The target is an AraC-like DNA-binding protein from Janibacter alkaliphilus.

Target sequence: MVLRGDDLDAVAADDDPQQRAYAQRLLASLASAEETTRTAQVRRLVTVLLPTGRCSAPRVAASLGVERRTLQRWLGAEGETFGGVVTQVRRDRAEGLLIEGRQSLIEVAEALGFTEPSSFSRWFSGEYGVSPSAWQRSR

Starting binder: SEEKEEKKRILRKLYDLFMDITEEFIILLFFLNPNNPEEIQELAYDYFRIMRRLFRRMLREIDQ

This is the structural model for those sequences.
């Protein structure tokens, strides 16, 4: 039997949060066994959690079944920080969305996990030196 | 009123619980399909945008 539906049924039937975290780690290990660094795993998880507006180091650590200190140690061993990973994901996603030009700046801010458009605009201007609108016009 | 504030408190607790559960499903979906995080991100964005809009609508209904 392949690790798919039976694993999900086992996780769904077990209300123990630690068993769920273990199952998630096992699935993550199988999905990324060959060439994925811990930083790459964290980056991909941040990518999917960012639009929830609740992506934080404690939340990501809990999703991986570890404490925040362990997550910070993993990233530090690869020369990264959680904030650095979040910033990189935000940059990549923001540029793609602005190039497509299909979403309002409010929608872009929400996709990047900002609760207010002004927070997005300040962050973007700090990262890029220009407003999102000016950047979008210049490409 | 006290009744309206209690309803809002209950609604916020339920919304937070629903967000927590849905986030776990999104995480599991990512682990089952780790090579397409951008597709999952787009689905999550649309889903949570709708849920936030619904939550705000329900808050307005309580205030009326």
């Amino acid at each position: 039997m392949v690790l798919r539906g039976d694993d999900l049924d086992a996780v769904a039937a077990d209300d123990d949060p630690q068993q769920r975290a273990y199952a998630q780690r096992l699935l993550a290990s199988l999905a990324s066994a060959e060439e994925t660094t811990r930083t790459a795993q964290v980056r991909r998880l941040v990518t999917v959690l960012l639009p929830t507006g609740r992506c934080s180091a404690p939340r990501v650590a809990a999703s991986l079944g570890v404490e925040r200190r362990t997550l910070q140690r993993w990233l530090g061993a690869e020369g990264e920080t959680f904030g650095g990973v979040v910033t990189q994901v935000r940059r990549d996603r923001a540029e793609g969305l602005l190039i497509e030009g299909r979403q309002s700046l409010i929608e872009v801010a929400e996709a990047l996990g900002f609760t207010e458009p002004s927070s997005f605009s300040r962050w973007f201007s700090g990262e890029y030196g220009v407003s999102p609108s000016a950047w979008q016009r210049s490409r | 009123s006290e009744e309206k504030e209690e309803k809002k408190r209950i609604l916020r607790k339920l919304y937070d619980l629903f967000m927590d559960i849905t986030e776990e499903f999104i995480i599991l979906l990512f682990f089952l399909n780790p090579n397409n995080p951008e597709e999952i991100q787009e689905l999550a964005y649309d889903y949570f945008r709708i849920m936030r809009r619904l939550f705000r609508r329900m808050l307005r209904e309580i205030d009326q």

Every structure and effect described here comes from a computer model's assessment of the interface, not from measurement.

## Variant 1

Problem: What do F30D in helix 1 and F48L in helix 2 do to the starting binder?

Solution: Predicted affinity falls, and the model cannot place the variant reliably. Binder F30 had covered target R44, L45 and V48, while binder F48 lay against target T52. Aspartate probably suits the largely nonpolar patch poorly, though either change could be responsible.

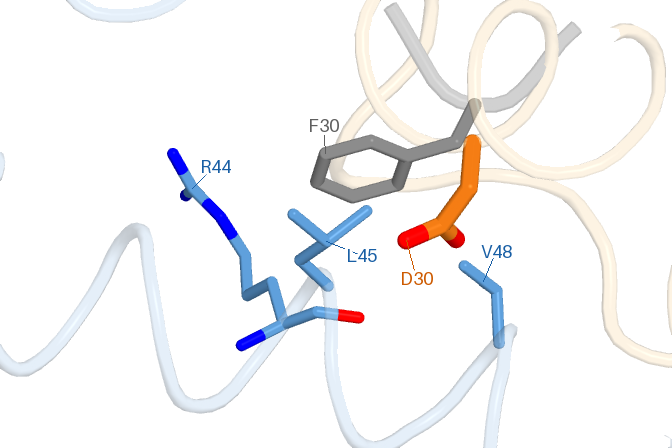
F30D overlaid on the earlier pose, with the old side chain gray, the new one orange, and target R44, L45 and V48 blue. These views use one predicted model apiece and draw its polar contacts as dashes; the text counts only contacts that most of the models share.

## Variant 2

Problem: How does the starting binder respond to L32F and I40M?

Solution: The modelled interaction gets weaker, leaving the pose uncertain. Binder L32 had no steady partner, whereas I40 rested on target V48. Flexible methionine may fit there less snugly than branched isoleucine, but its effect is not isolated.

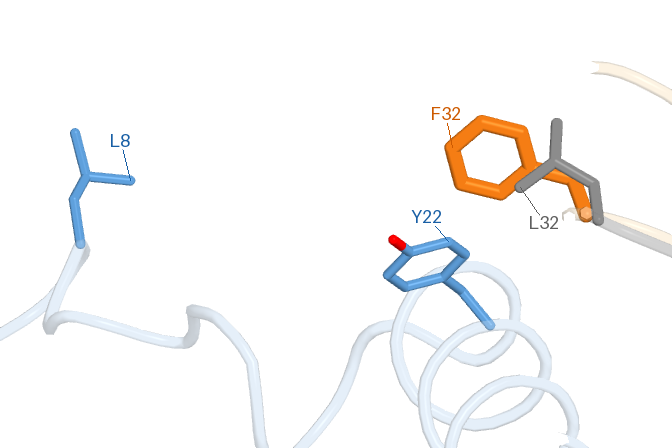
L32F with target L8 and Y22.

## Variant 3

Problem: What follows from M19Q and L28F, both in helix 1?

Solution: Predicted affinity is about the same, so the starting binder remains the incumbent. Binder M19 lay against target R54, while glutamine only grazes target T52 and R54. Binder position 28 makes no lasting contact either way, and Y45 gains one with target L97.

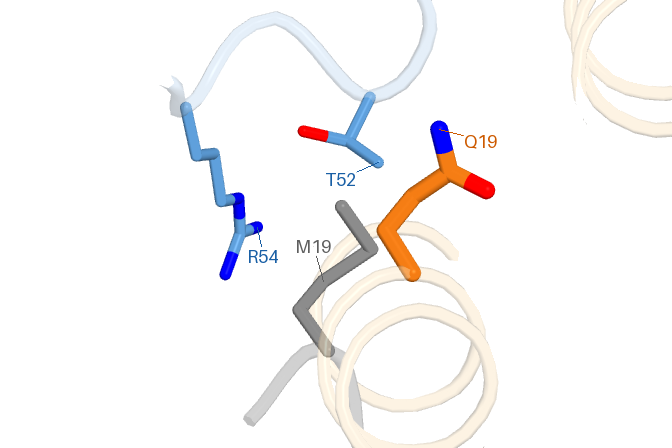
M19Q with target T52 and R54.

## Variant 4

Problem: What does E23A in helix 1 do alone?

Solution: Predicted affinity rises sharply, making this the incumbent. Alanine gives up salt bridges to target R54 and R59 but still sits against target T52 and R54. Binder D16 gains a salt bridge and a backbone hydrogen bond with target R54, binder I26 reaches target T52, and binder M19 leaves target R54. The smaller side chain plausibly lets the helix settle into a better fit.

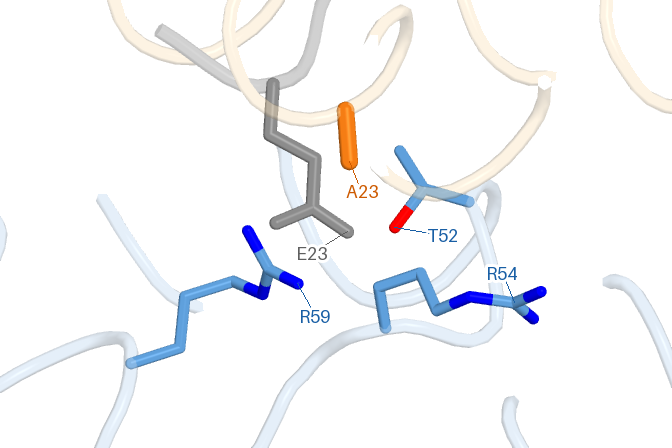
E23A with target T52, R54 and R59.

## Variant 5

Problem: With E23A retained, how do F31D and Y45F fare?

Solution: The variant is far less likely to bind, by the model, and has no dependable pose. Binder F31 had contacted target S63 and L64, and binder Y45 had touched target A111 and hydrogen-bonded to target Q103. Placing a charge beside leucine may be costly, as may losing the tyrosine hydroxyl.

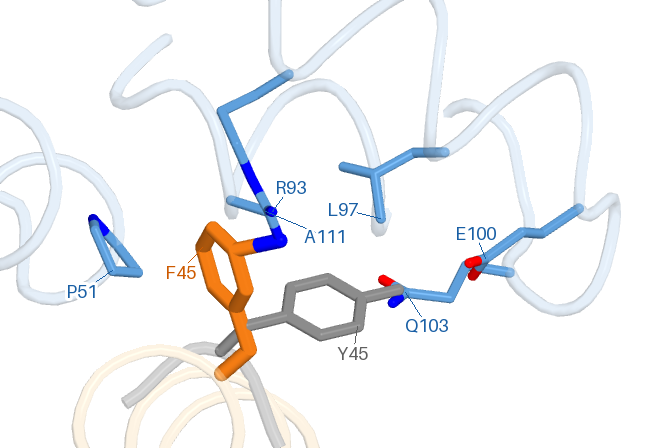
Y45F amid target residues including P51, Q103 and A111.

## Variant 6

Problem: What happens with E24K in helix 1 and R53Q in helix 2?

Solution: The modelled interaction gets much weaker, and placement becomes unreliable. The incumbent has salt bridges from binder E24 to target R59 and from binder R53 to target E107. Lysine would face a like charge and glutamine is neutral, so lost charge pairing is a likely cause.

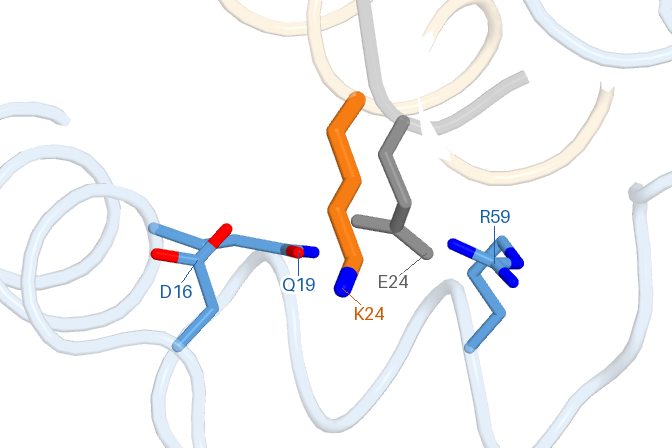
E24K with target D16, Q19 and R59.

## Variant 7

Problem: How does F31M with R52E compare with the incumbent?

Solution: Predicted affinity falls steeply, with no trustworthy pose. Binder R52 had hydrogen-bonded to the backbone of target P51 and T52 and leaned on target E110. Glutamate cannot donate those bonds, and methionine lacks the ring that met target S63 and L64. Both losses may matter.

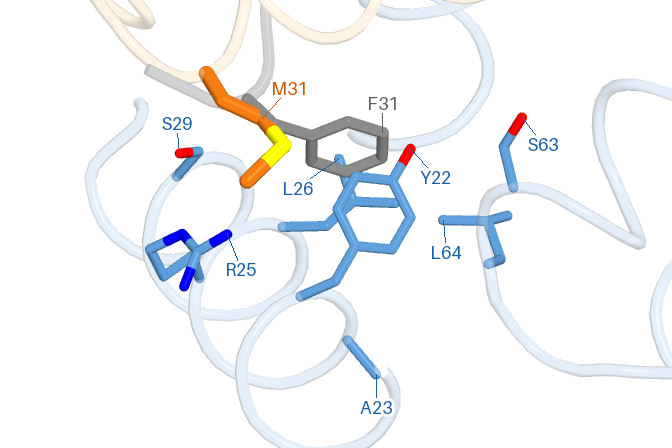
F31M amid target residues including L26, S63 and L64.

## Variant 8

Problem: What is the effect of L32W and R49D?

Solution: They are expected to reduce affinity greatly, and the model settles on no clear pose. Binder L32 had no stable contact and R49 only brushed target Q103, so the old contacts do not explain the drop.

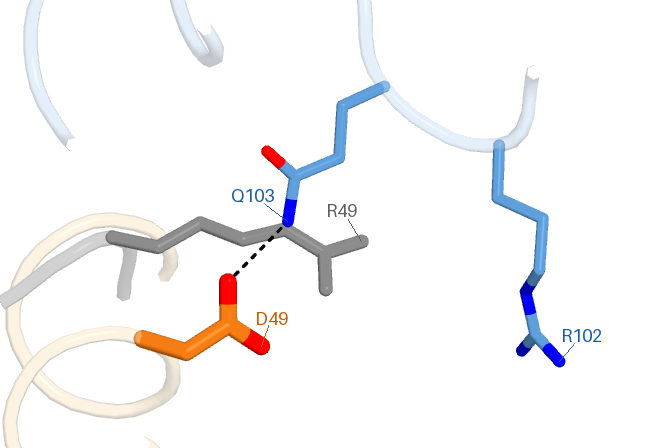
R49D with target R102 and Q103.

## Variant 9

Problem: What does R52F in helix 2 do by itself?

Solution: The modelled interaction gets far weaker. Phenylalanine still touches target E110 but cannot hydrogen-bond to the backbone of target P51 and T52. Binder I26 and A44 also lose their contacts with that stretch. New contacts, binder Y45 with target P51 and binder R49 with target E107, apparently cannot compensate.

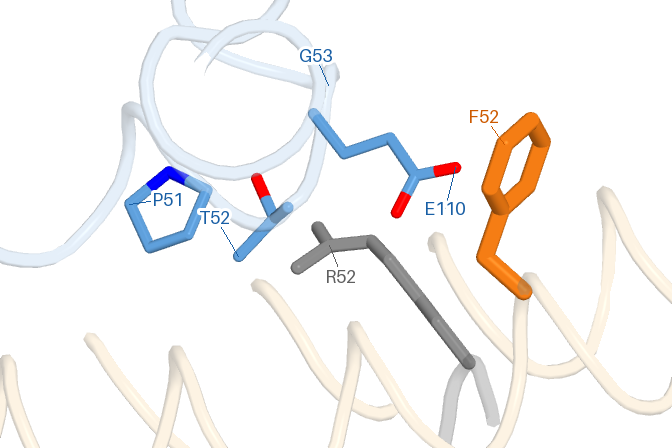
R52F with target P51, T52, G53 and E110.

## Variant 10

Problem: How do F48E and R53H, both in helix 2, perform?

Solution: Predicted affinity falls. Binder position 48 shifts from target T52 to P51, and histidine loses the salt bridge to target E107. Binder A23 and I26 leave target T52, while binder R52 trades its bond to target P51 for a salt bridge with target E110. Either change could drive this rearrangement.

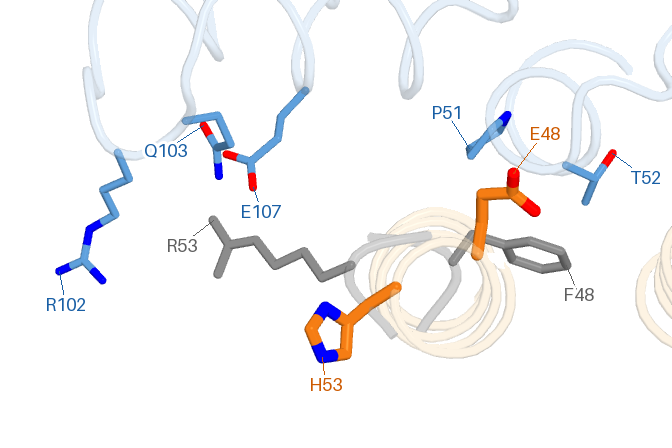
F48E and R53H with target P51, T52, R102, Q103 and E107.

## Variant 11

Problem: What comes of combining E42S and R49Y?

Solution: Binding is less likely, by the model. Serine loses binder E42's salt bridge to target R93, and tyrosine merely skims target E107 where arginine skimmed target Q103. The missing charge pair may explain this, though the changes are not tested separately.

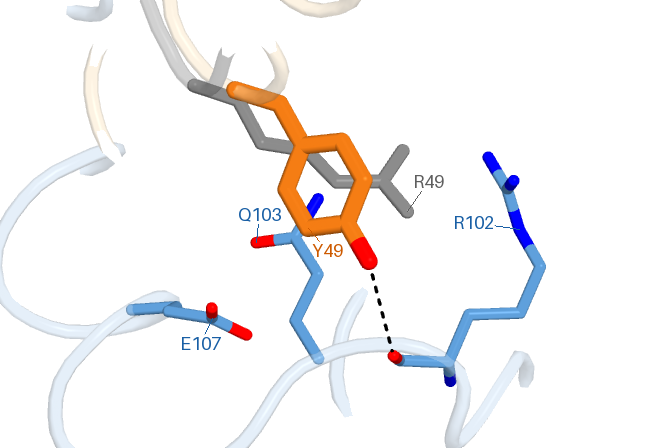
R49Y with target R102, Q103 and E107.

## Variant 12

Problem: What does R52E do without F31M?

Solution: Predicted affinity again falls sharply. The bonds to the backbone of target P51 and T52 vanish, and glutamate hardly reaches the like-charged target E110. Binder A23 and I26 lose target T52, and binder E42 loses target R93. Together with R52F, this suggests that arginine's hydrogen bonds anchor the wider interface.

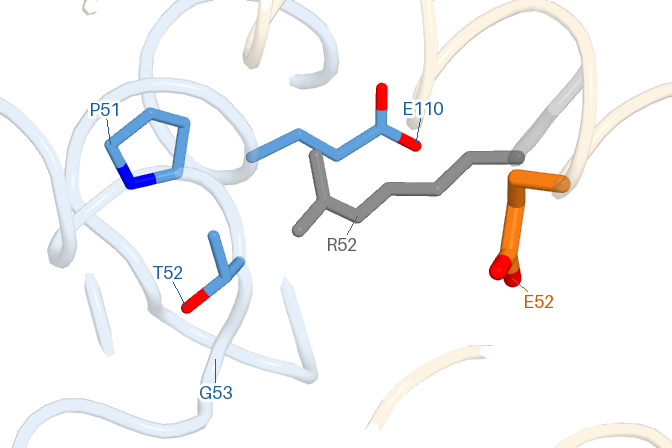
R52E with target P51, T52, G53 and E110.

## Variant 13

Problem: Where do Q41A and Y45N in helix 2 lead?

Solution: The modelled interaction gets stronger, and both join E23A in the incumbent. Alanine keeps touching target T47 without glutamine's bond to its backbone. Asparagine meets target P51 instead of Q103 and A111, and binder R49 now lies against target Q103. Smaller side chains may seat the helix better, but neither earns sole credit.

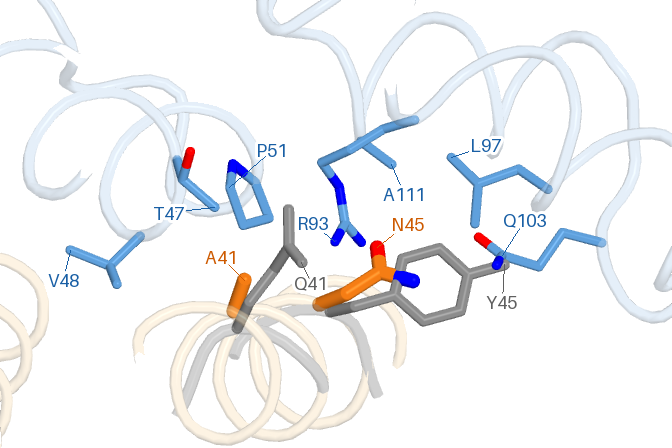
Q41A and Y45N amid target residues including T47, P51, Q103 and A111.

## Variant 14

Problem: How does this incumbent respond to P37V and R49L?

Solution: The pair is expected to enhance affinity and is carried forward. Valine keeps proline's contacts with target R44 and T47. Leucine keeps those with target Q103 and E107 while removing a positive charge near target R102, which may ease repulsion. Binder R53 also bonds to the backbone of target R102, binder E38 pairs with target R93, and binder A41 meets target V48. Each change's share is unknown.

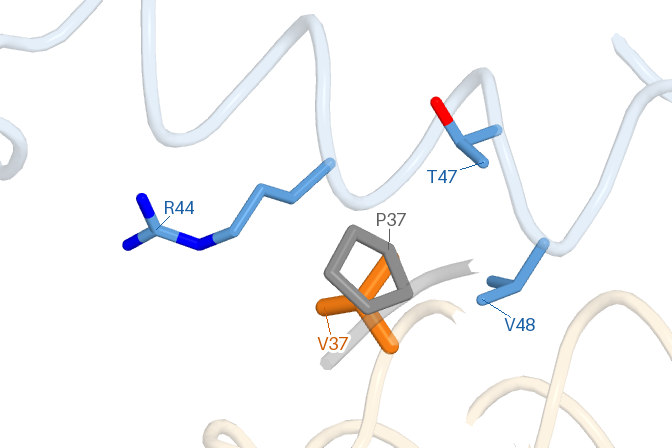
P37V with target R44, T47 and V48.

## Variant 15

Problem: What about I26Q in helix 1 and R56Q in helix 2?

Solution: The variant is much less likely to bind, by the model, so the incumbent stays. Binder position 26 swaps nonpolar contact with target V48 for a bond to its backbone, and binder F30 and I40 lose that valine too. Binder position 56 loses salt bridges to target E107 and E110. Both kinds of loss plausibly contribute.

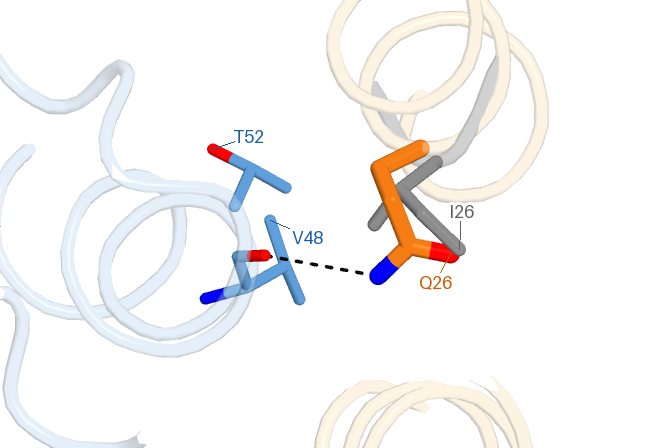
I26Q with target V48 and T52, the old binder overlaid on the new pose.

## Variant 16

Problem: What results from T22V in helix 1 and F48S in helix 2?

Solution: Predicted affinity rises, and both changes are kept. Valine lightly touches target T52, where threonine had no steady contact. Serine replaces the ring's contact with target T52 by a hydrogen bond to the backbone of target P51. Binder M19 gains target T52 and R54, and binder A23 gains target R59, suggesting that the pair allows a closer fit.

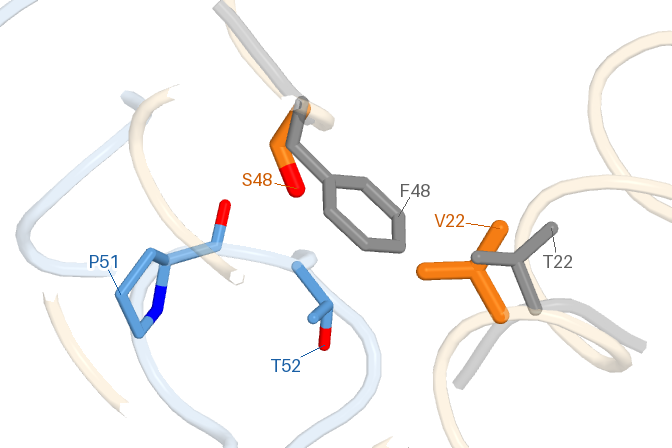
F48S and T22V with target P51 and T52.

## What does this target want from a binder?

The best design overall carries T22V, E23A, P37V, Q41A, Y45N, F48S and R49L. Its interface is confidently modelled, and its predicted affinity is far above the starting binder's.

Final binder: SEEKEEKKRILRKLYDLFMDIVAEFIILLFFLNPNNVEEIAELANDYSLIMRRLFRRMLREIDQ

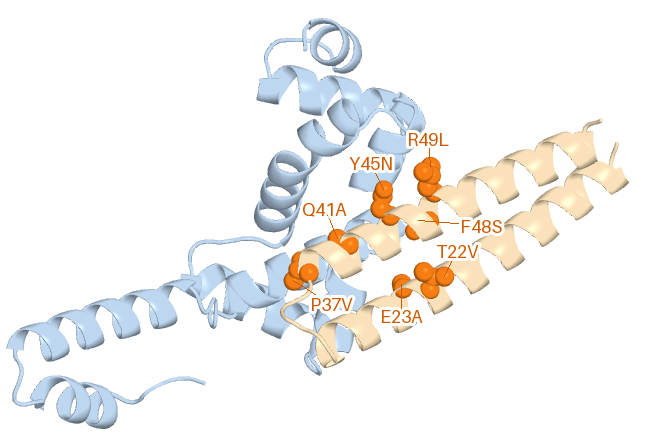
The final complex, with the target pale blue, the binder pale orange, and side chains that differ from the start as orange spheres.

The predictions most clearly favor alanine over glutamate at binder position 23, beside target R54, and arginine at binder position 52, bonding to the backbone of target P51 and T52. Single changes support both.

The remaining preferences rest on paired changes and modelled contacts. Nonpolar binder I26, I27, F30, F31 and I40 cover the patch around target L45, V48, L49 and L64. Acidic binder D16, D20 and E24 complement target R54 and R59, while basic binder R53 and R56 complement target E107 and E110. Along helix 2, the model favors compact A41, N45 and S48, with nonpolar V37 and L49.

The predictions argue against replacing binder R52, putting polar or charged groups on the nonpolar patch, or breaking the charge pairs at binder positions 24, 53 and 56.